Antibody Fv against the conjugal transfer protein from Eubacteriales: replacements step by step

The target is the conjugal transfer protein from Eubacteriales, possibly one domain of it: MNTFTVEETNLLSIYKTDDRWEMLADMSAALPFMDGEMRAFTERTMKNLDALTEAEFAALCLEPAEDV

The starting antibody Fv, heavy then light variable domain, each numbered sequentially along its own chain: VH: QVQLQQSGAELARPGASVKLSCKASGYISTDGITQWLKQRPGQGLEWIGAIKPSSGITKFTQKFKDKATLTADKSSTTAYMQLSSLASEDSAVYYCARTDDSPPSLEYWGQGTTLTVSS VL: QAVVTQESALTTSPGETVTLTCRSSTGAVTTTNSANWVQEKPDHLFTGLIGGTSNRFPGVPARFSGSLIGDKAALIITGAQTEDEAIYFCALYFILTYVFGGGTKLTVL

The predicted pose of the binder on its target:
Amino acid sequence: MNTFTVEETNLLSIYKTDDRWEMLADMSAALPFMDGEMRAFTERTMKNLDALTEAEFAALCLEPAEDV
Amino acid sequence: QVQLQQSGAELARPGASVKLSCKASGYISTDGITQWLKQRPGQGLEWIGAIKPSSGITKFTQKFKDKATLTADKSSTTAYMQLSSLASEDSAVYYCARTDDSPPSLEYWGQGTTLTVSS
Amino acid sequence: QAVVTQESALTTSPGETVTLTCRSSTGAVTTTNSANWVQEKPDHLFTGLIGGTSNRFPGVPARFSGSLIGDKAALIITGAQTEDEAIYFCALYFILTYVFGGGTKLTVL
């Protein structure tokens, strides 16, 4: 099952890469430029991304983003 | 066998900058991440930040984001940490650590570089 | 910021099993915290032992193992040897960063 909402998937698509550490690092670097609601949403999404197994992450990176 | 060779001891004055190096040798992946740590005399370890040399992407703790700059030359497998605006609290032994794991782990360690900031 | 807590000192005897623990102020330690165990011997000689909670690095003696026990990460030394006398640090992963415990001084008598 894909554990991400549409909103989370759209956020992740902005940073999508085949390296989870790089993806998280880029998201982390963007946090100071976000307002409080967006920052909290991004932090939750980062936590869920970090919690994936390597197999789950590999599957995420192969899925095309649905919305722009 | 991965070996991490760090640069030699440094003596600096307050307000100066210093650039420390960490050279990896042996069989090492270009996907590895080099991490940096600080140990003040008689104290434990403090994680400073990390760099992925292949991309140049970095992450720091908040405490060190304005103190440390991380760079790398992946063709020579060397990572660098520049410390700026040195103060007496920057006197410490600085270590690098490296691995290919995800998330990056603390498998291989350098021998440490002693920095003394003399007022 | 999270505080990572370890026993300050433990004493064991050669051949005994000793367990070192690592606790987080933010709650239970899970595999997401990817606990690492690092050994410091005299003259600042640091050696990685365990990463990812339980993954022993190549070349590390089999008597070292890592696990989760209750709400804590644990380093278990099964059949301690005199050369295991050292300081042992736990490091817990918190998205992109590590926080170290204060280290446990293990004495083997």

Every structure and every verdict on binding below is computed; nothing here has been tested in the laboratory.

The first step makes three replacements: heavy Ser102 to Thr in CDR-H3, light Thr32 to Ile in CDR-L1 and light Tyr93 to Gly in CDR-L3. In the starting design, Ser102 hydrogen-bonds to the target's Glu54, Thr32 lightly contacts the target's Asp50, and Tyr93 makes light contact with the target's Leu24 and Asp50. The trio is predicted to bind much worse, so the starting design stays the current lead. The model finds no dependable placement for the altered antibody, which leaves no new contacts to read. Glycine removes the whole aromatic side chain at 93, a plausible contributor, but the three changes cannot be separated.

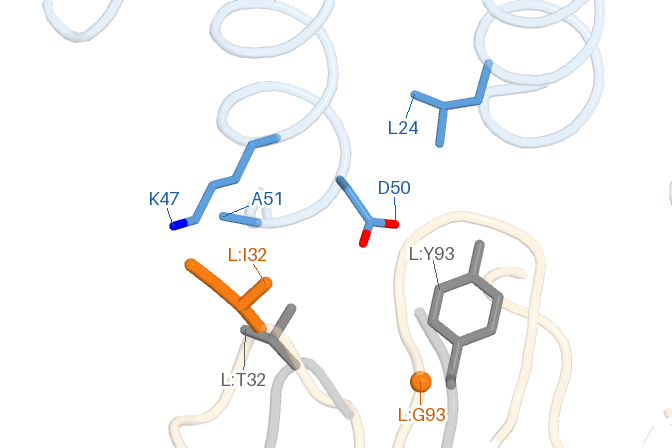
Light Thr32 to Ile and light Tyr93 to Gly near the target's Leu24, Lys47, Asp50 and Ala51, with old side chains gray, new ones orange and target residues blue. Throughout, dashed lines are the polar contacts of just the one model drawn; the text follows the consensus of the predictions, so the two can differ.

The next step replaces heavy Ile57 with Thr in CDR-H2, light Thr32 with Asn in CDR-L1 and light Leu96 with Pro in CDR-L3. Ile57 lies against the target's Trp21 and Glu22, Thr32 grazes Asp50, and Leu96 nestles against the target's Trp21, Leu24 and Ala25. This set is predicted to be severely damaging, and the current lead is unchanged. Again the modelled complex is too uncertain to show what the new residues touch. Two greasy side chains are lost together, by a more polar one at 57 and a rigid proline at 96, which probably weakens the hydrophobic contact, though the share of each is unknown.

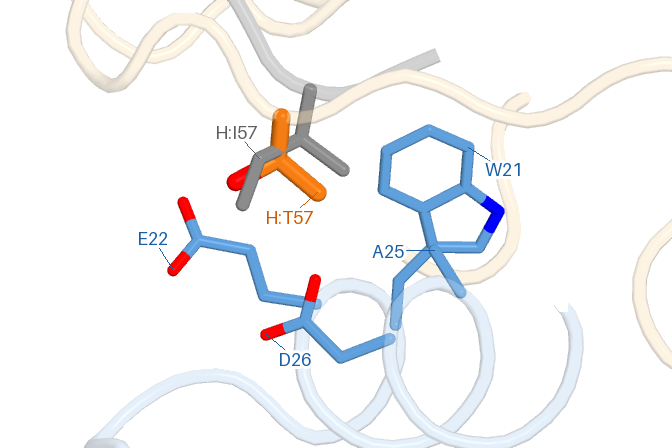
Heavy Ile57 to Thr, with the target's Trp21, Glu22, Ala25 and Asp26.

Two heavy-chain replacements follow: Ile57 to Phe in CDR-H2 and Ser102 to Asn in CDR-H3. As before, Ile57 rests on the target's Trp21 and Glu22, while Ser102 hydrogen-bonds to Glu54. The pair is predicted to be tolerated, with binding about level, so the current lead is kept. Phe57 now sits against the target's Glu22 and Asp26 instead of Trp21, and Asn102 has only light contact with Arg20, Trp21 and Glu54. Heavy Ala50 picks up contact with Trp21, while heavy Lys52 loses its packing against Glu22. Gains and losses may roughly cancel.

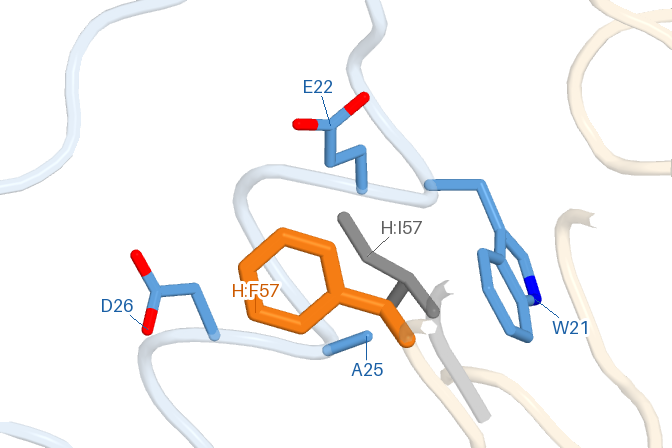
Heavy Ile57 to Phe, with the target's Trp21, Glu22, Ala25 and Asp26.

In this step heavy Ala50 becomes Met and heavy Ser55 becomes Gly, both in CDR-H2, and heavy Ser102 becomes Thr in CDR-H3. Ala50 lightly touches the target's Trp21, Ser55 hydrogen-bonds to Glu22, and Ser102 hydrogen-bonds to Glu54. The combination is predicted to bind much worse, and the current lead stands. No trustworthy new arrangement emerges. Methionine is far bulkier than alanine, and glycine has no side chain to bond with Glu22; either could matter, and the step does not say which.

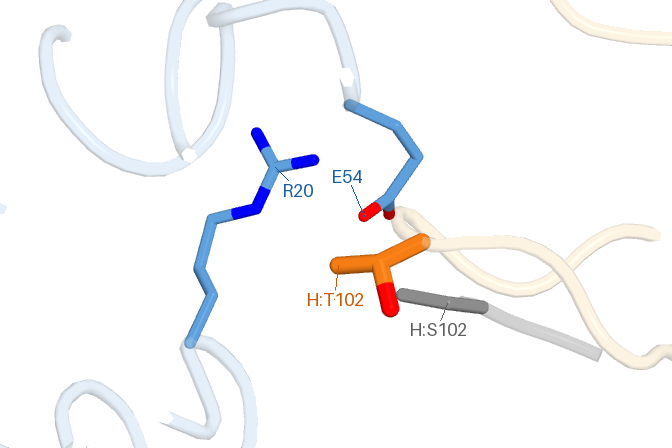
Heavy Ser102 to Thr, with the target's Arg20 and Glu54.

Now heavy Lys52 in CDR-H2 becomes Asn, and light Tyr93 in CDR-L3 becomes His. Lys52 forms salt bridges with the target's Asp19 and Glu22 and also lies along Trp21; Tyr93 lightly contacts Leu24 and Asp50. The pair is predicted to be heavily damaging, and the current lead does not move. The new contacts cannot be read with confidence. Asparagine is uncharged, so it cannot replace the salt bridges, a likely part of the loss, although the change at 93 is mixed in.

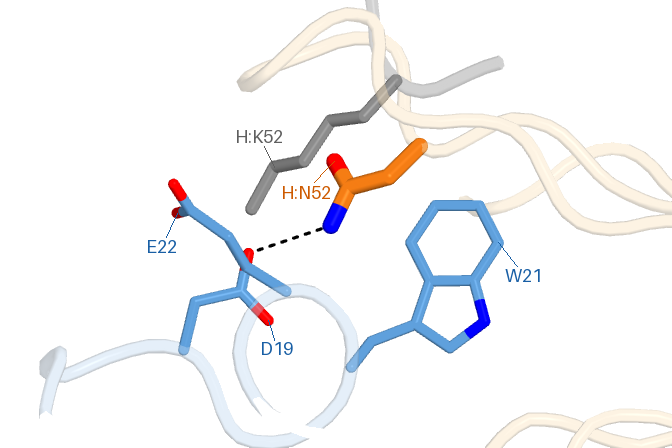
Heavy Lys52 to Asn, with the target's Asp19, Trp21 and Glu22.

The following step replaces heavy Ser55 with Asp in CDR-H2 and light Leu96 with Phe in CDR-L3. Ser55 hydrogen-bonds to the target's Glu22, and Leu96 is set against Trp21, Leu24 and Ala25. Predicted binding falls sharply, and the current lead remains. The model commits to no clear pose for either new residue. Aspartate would bring a negative charge towards the acidic Glu22, so repulsion is a reasonable suspicion, but the larger ring at 96 may be equally to blame.

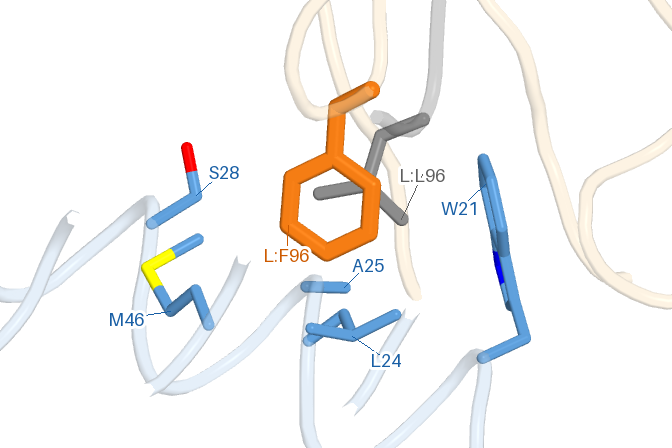
Light Leu96 to Phe, with the target's Trp21, Leu24, Ala25, Ser28 and Met46.

Heavy Ser102 to Thr in CDR-H3 returns, this time with light Thr32 to Leu in CDR-L1. Ser102 holds its hydrogen bond to the target's Glu54, and Thr32 grazes Asp50. Together they are predicted to be tolerated, with no real change in binding, and the current lead is retained. Thr102 keeps only light contact with Arg20 and Glu54, while Leu32 settles against the target's Ala51, a contact between two nonpolar side chains that may offset the lost hydrogen bond. Since Thr102 is acceptable here, it is unlikely to account alone for the earlier failures that included it.

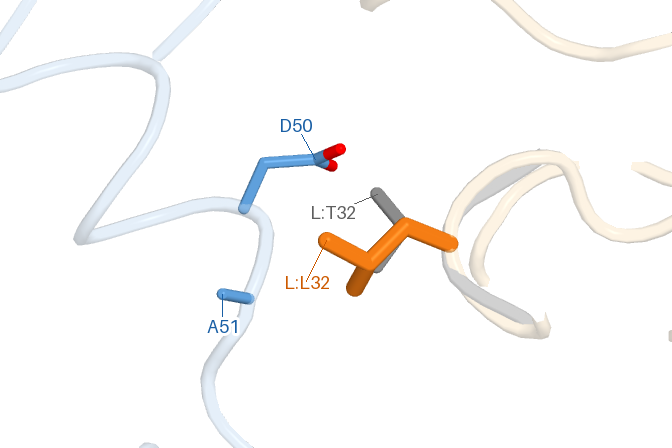
Light Thr32 to Leu, with the target's Asp50 and Ala51.

Two CDR-H2 replacements come next: heavy Lys52 to Val and heavy Ile57 to Arg. Lys52 provides the salt bridges to the target's Asp19 and Glu22 and lies along Trp21; Ile57 covers Trp21 and Glu22. The pair is predicted to bind much worse, so the current lead is untouched. No reliable new contacts can be described. Valine cannot form the salt bridges, and the positive charge brought in at 57 evidently does not make up for this in the model.

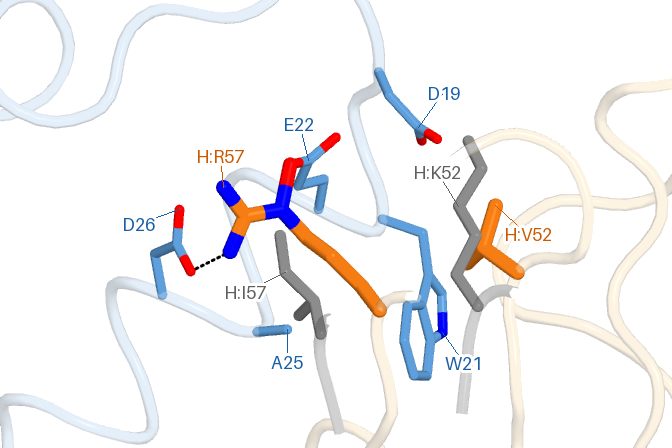
Heavy Ile57 to Arg and heavy Lys52 to Val, with the target's Asp19, Trp21, Glu22, Ala25 and Asp26.

Here heavy Ile57 becomes Val in CDR-H2 and light Ser34 becomes Ala in CDR-L1. Ile57 sits on the target's Trp21 and Glu22; Ser34 has no lasting contact with the target. Both are predicted to be tolerated together, at roughly equal binding, and the current lead is kept. Val57 holds the same two target residues, Ala34 still touches nothing steadily, and heavy Ala50 gains contact with Trp21. Valine is a slightly smaller hydrophobic side chain, which probably explains why so little changes.

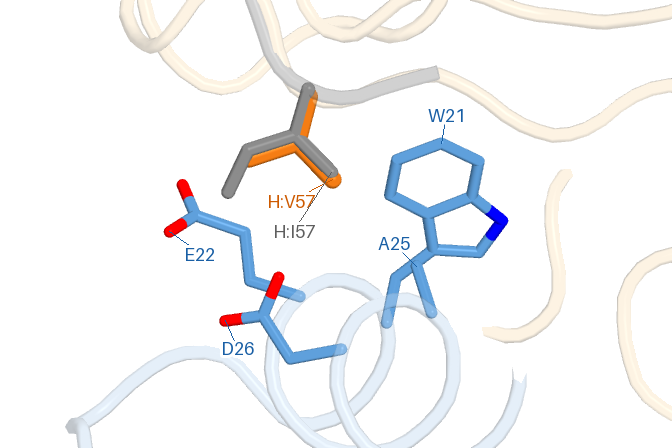
Heavy Ile57 to Val, with the target's Trp21, Glu22, Ala25 and Asp26.

Attention shifts to neighbours in CDR-H3: heavy Asp101 to Ala and heavy Ser102 to Tyr. Asp101 has no steady target contact, and Ser102 hydrogen-bonds to the target's Glu54. This pair is predicted to bind better, and both replacements carry forward in the new current lead. Tyr102 reaches Arg20 and Trp21 and hydrogen-bonds to Asp50, while Ala101 still makes no steady contact. Heavy Lys52 gives up its salt bridge with Glu22. The large aromatic side chain likely offers more surface than serine, though the removal of a negative charge at 101 may also help.

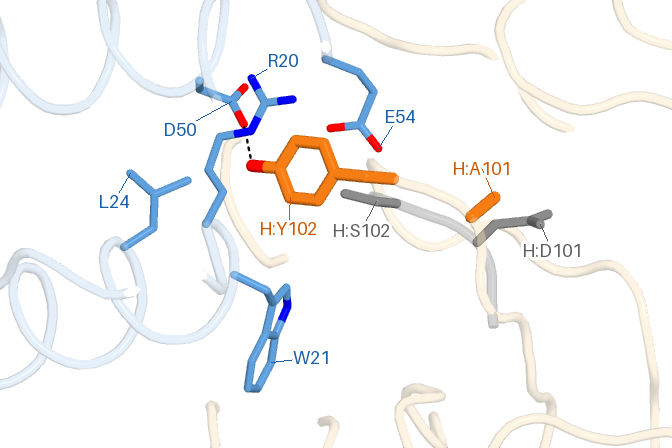
Heavy Ser102 to Tyr and heavy Asp101 to Ala, with the target's Arg20, Trp21, Leu24, Asp50 and Glu54.

On that lead, heavy Ser55 becomes Ile and heavy Lys59 becomes Gln, both in CDR-H2, and heavy Pro103 becomes Asp in CDR-H3. Ser55 hydrogen-bonds to the target's Glu22, Lys59 hydrogen-bonds to Ser28, and Pro103 has no steady contact. The set is predicted to be advantageous, and all three join the current lead. Ile55 lies against Asp19; Gln59 covers Trp21 and Ala25 and bonds to the backbone of Ala25; Asp103 still touches nothing steadily. Tyr102 shifts from Trp21 and Asp50 to Thr53 and Glu54 while keeping Arg20, to which the backbone of Ala101 now bonds. Lys52 loses its packing on Glu22. The broader contact from Gln59 may contribute, but the gain belongs to the set.

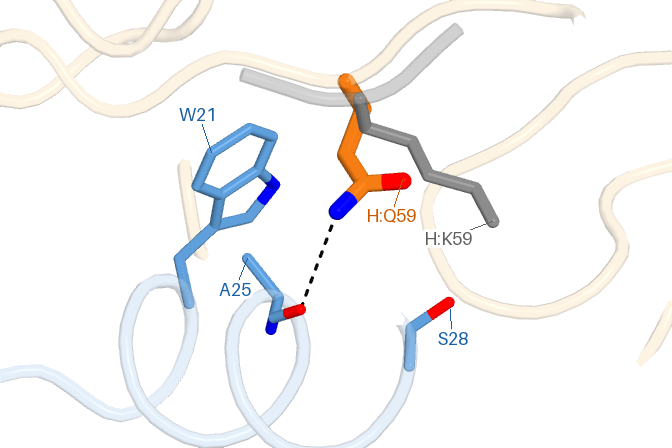
Heavy Lys59 to Gln, with the target's Trp21, Ala25 and Ser28.

The next step pairs heavy Tyr102 to Ile in CDR-H3 with light Ile95 to Leu in CDR-L3. Tyr102 now leans on the target's Arg20, Thr53 and Glu54, and Ile95 on Met46, Lys47 and Asp50. Predicted binding drops a long way, and the current lead holds. Ile102 keeps only Glu54, Leu95 keeps Met46 and Lys47 but not Asp50, and the backbone bond from Ala101 to Arg20 disappears. Isoleucine lacks tyrosine's ring and reach, a likely reason for the lost contacts at 102.

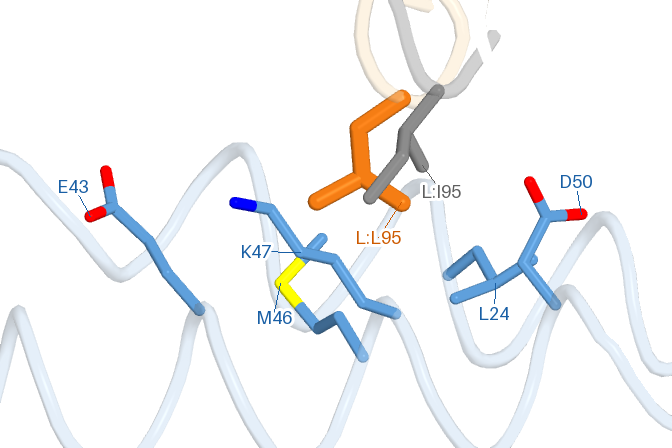
Light Ile95 to Leu, with the target's Leu24, Glu43, Met46, Lys47 and Asp50.

Heavy Gly32 to Ser in CDR-H1 is now combined with light Ile95 to Val and light Leu96 to Ile in CDR-L3. Gly32 makes no steady contact, Ile95 rests on the target's Met46, Lys47 and Asp50, and Leu96 on Trp21, Leu24 and Ala25. The trio is predicted to bind better, and all three replacements enter the current lead. Val95 keeps its neighbours and adds Leu24, Ile96 retains all three of its contacts, and heavy Ala101 now meets Trp21. Ser32 remains without a steady contact. Both light-chain positions stay hydrophobic, which fits the preserved contacts, but the source of the gain is not isolated.

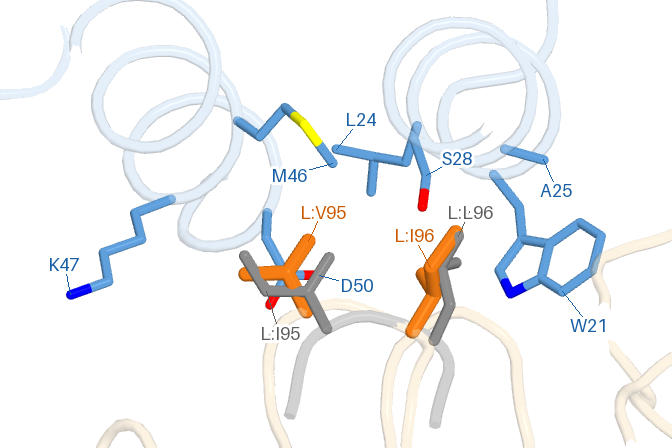
Light Ile95 to Val and light Leu96 to Ile, with the target's Trp21, Leu24, Ala25, Ser28, Met46, Lys47 and Asp50.

This step takes heavy Ile57 to Val in CDR-H2, heavy Tyr102 to Asp in CDR-H3 and light Val95 back to Ile in CDR-L3. Ile57 covers the target's Trp21 and Glu22; Tyr102 touches Arg20, Thr53 and Glu54; Val95 touches Leu24, Met46, Lys47 and Asp50. The result is predicted to bind worse, and the current lead stays. Val57 preserves its contacts, Ile95 keeps only Met46 and Asp50, and Asp102 lies against Glu54 alone, while the backbone bond from Ala101 to Arg20 is lost. Two negative charges close together at 102 and Glu54 probably repel, though the change at 95 may add to the loss.

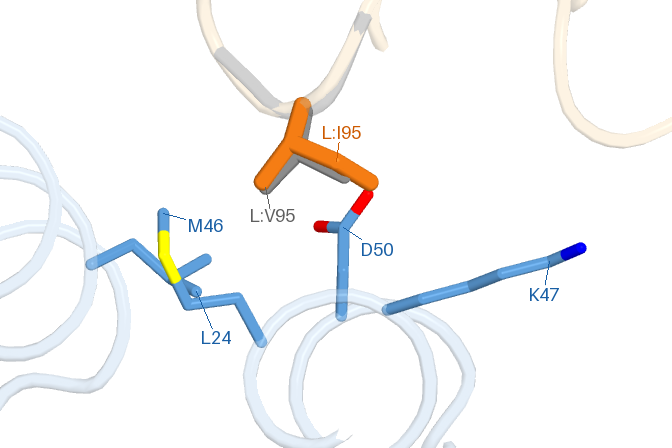
Light Val95 to Ile, with the target's Leu24, Met46, Lys47 and Asp50.

Heavy Tyr102 to Leu in CDR-H3 is tried alongside light Tyr93 to Trp in CDR-L3. Tyr102 rests on the target's Arg20, Thr53 and Glu54; Tyr93, by now more engaged than in the starting design, both hydrogen-bonds to and packs against Asp50. The pair is predicted to be strongly damaging, and the current lead is not replaced. Leu102 contacts Arg20 and Trp21 but leaves Thr53 and Glu54, and Trp93 keeps the hydrogen bond without the packing. Heavy Ile55 gains Glu22, and heavy Asp31 is no longer close to the like-charged Glu54, yet Ala101 loses its backbone bond to Arg20. Losing the aromatic ring at 102 is a likely factor, with the change at 93 a possible second.

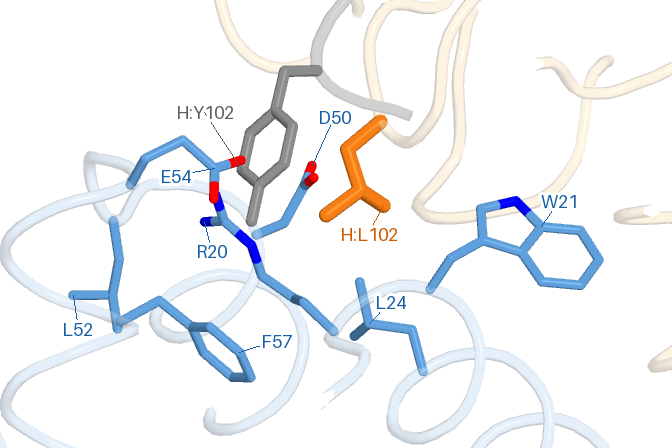
Heavy Tyr102 to Leu, with the target's Arg20, Trp21, Leu24, Asp50, Leu52, Glu54 and Phe57.

Three heavy-chain replacements make up this step: Asp31 to Leu and Ile33 to Thr in CDR-H1, and Tyr102 to Ser in CDR-H3. Asp31 sits near the target's Glu54, an unfavourable pairing of like charges; Ile33 lies on Trp21; Tyr102 spans Arg20, Thr53 and Glu54. The combination is predicted to bind worse, and the current lead is kept. Leu31 now rests on Glu54 and Thr33 still meets Trp21, but Ser102 only lightly touches Arg20 and Glu54, and the backbone bond from Ala101 to Arg20 goes. The small serine probably cannot cover what tyrosine did.

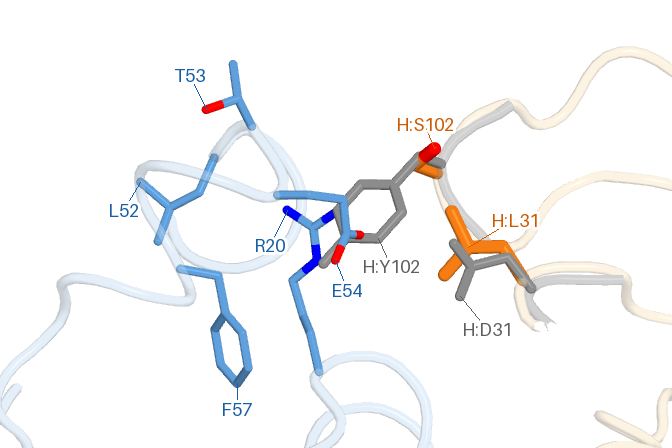
Heavy Tyr102 to Ser and heavy Asp31 to Leu, with the target's Arg20, Leu52, Thr53, Glu54 and Phe57.

The overall best is therefore the lead formed when heavy Ser32, light Val95 and light Ile96 came in, on top of heavy Ile55, Gln59, Ala101, Tyr102 and Asp103. It is predicted to bind far better than the starting design: VH: QVQLQQSGAELARPGASVKLSCKASGYISTDSITQWLKQRPGQGLEWIGAIKPSIGITQFTQKFKDKATLTADKSSTTAYMQLSSLASEDSAVYYCARTDAYDPSLEYWGQGTTLTVSS VL: QAVVTQESALTTSPGETVTLTCRSSTGAVTTTNSANWVQEKPDHLFTGLIGGTSNRFPGVPARFSGSLIGDKAALIITGAQTEDEAIYFCALYFVITYVFGGGTKLTVL

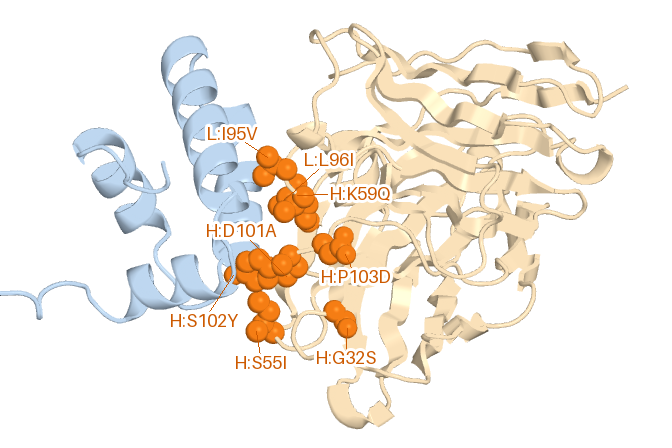
The whole final complex, with the target pale blue, the antibody pale orange and the side chains that differ from the start shown as orange spheres.

What the predictions favor is an antibody that surrounds the target's Trp21 with hydrophobic side chains and meets its acidic rim with care. At heavy 102, tyrosine is the clearest preference: once it is in place, Ile, Leu, Asp and Ser all accompany losses, though always alongside other changes. It works over Arg20, Thr53 and Glu54, while the backbone of heavy Ala101 bonds to Arg20.

Heavy 57 favors a medium-sized hydrophobic side chain against Trp21 and Glu22. Val and Phe appear in tolerated pairs, whereas Thr and Arg appear only in failed sets. Heavy 52 favors lysine, which keeps its salt bridge to Asp19 in the final model; both uncharged substitutes come with large losses. Heavy 55 accepts isoleucine, while Asp and Gly sit in failed sets. Heavy 59 accepts glutamine, which contacts Trp21 and Ser28 in the final model.

On the light chain, 95 and 96 favor compact, branched hydrophobic side chains, here Val and Ile, facing Leu24, Met46 and the neighbouring helix residues; Pro and Phe at 96 occur only in failures. Light Tyr93 is best left alone, since Gly, His and Trp all coincide with large losses, never in isolation.

The main things to avoid are added negative charge facing Glu22 or Glu54, loss of the lysine at heavy 52, and small or purely aliphatic side chains in place of Tyr102. Heavy Asp31 near Glu54 remains an open question, because its only replacement was tested together with the loss of that tyrosine.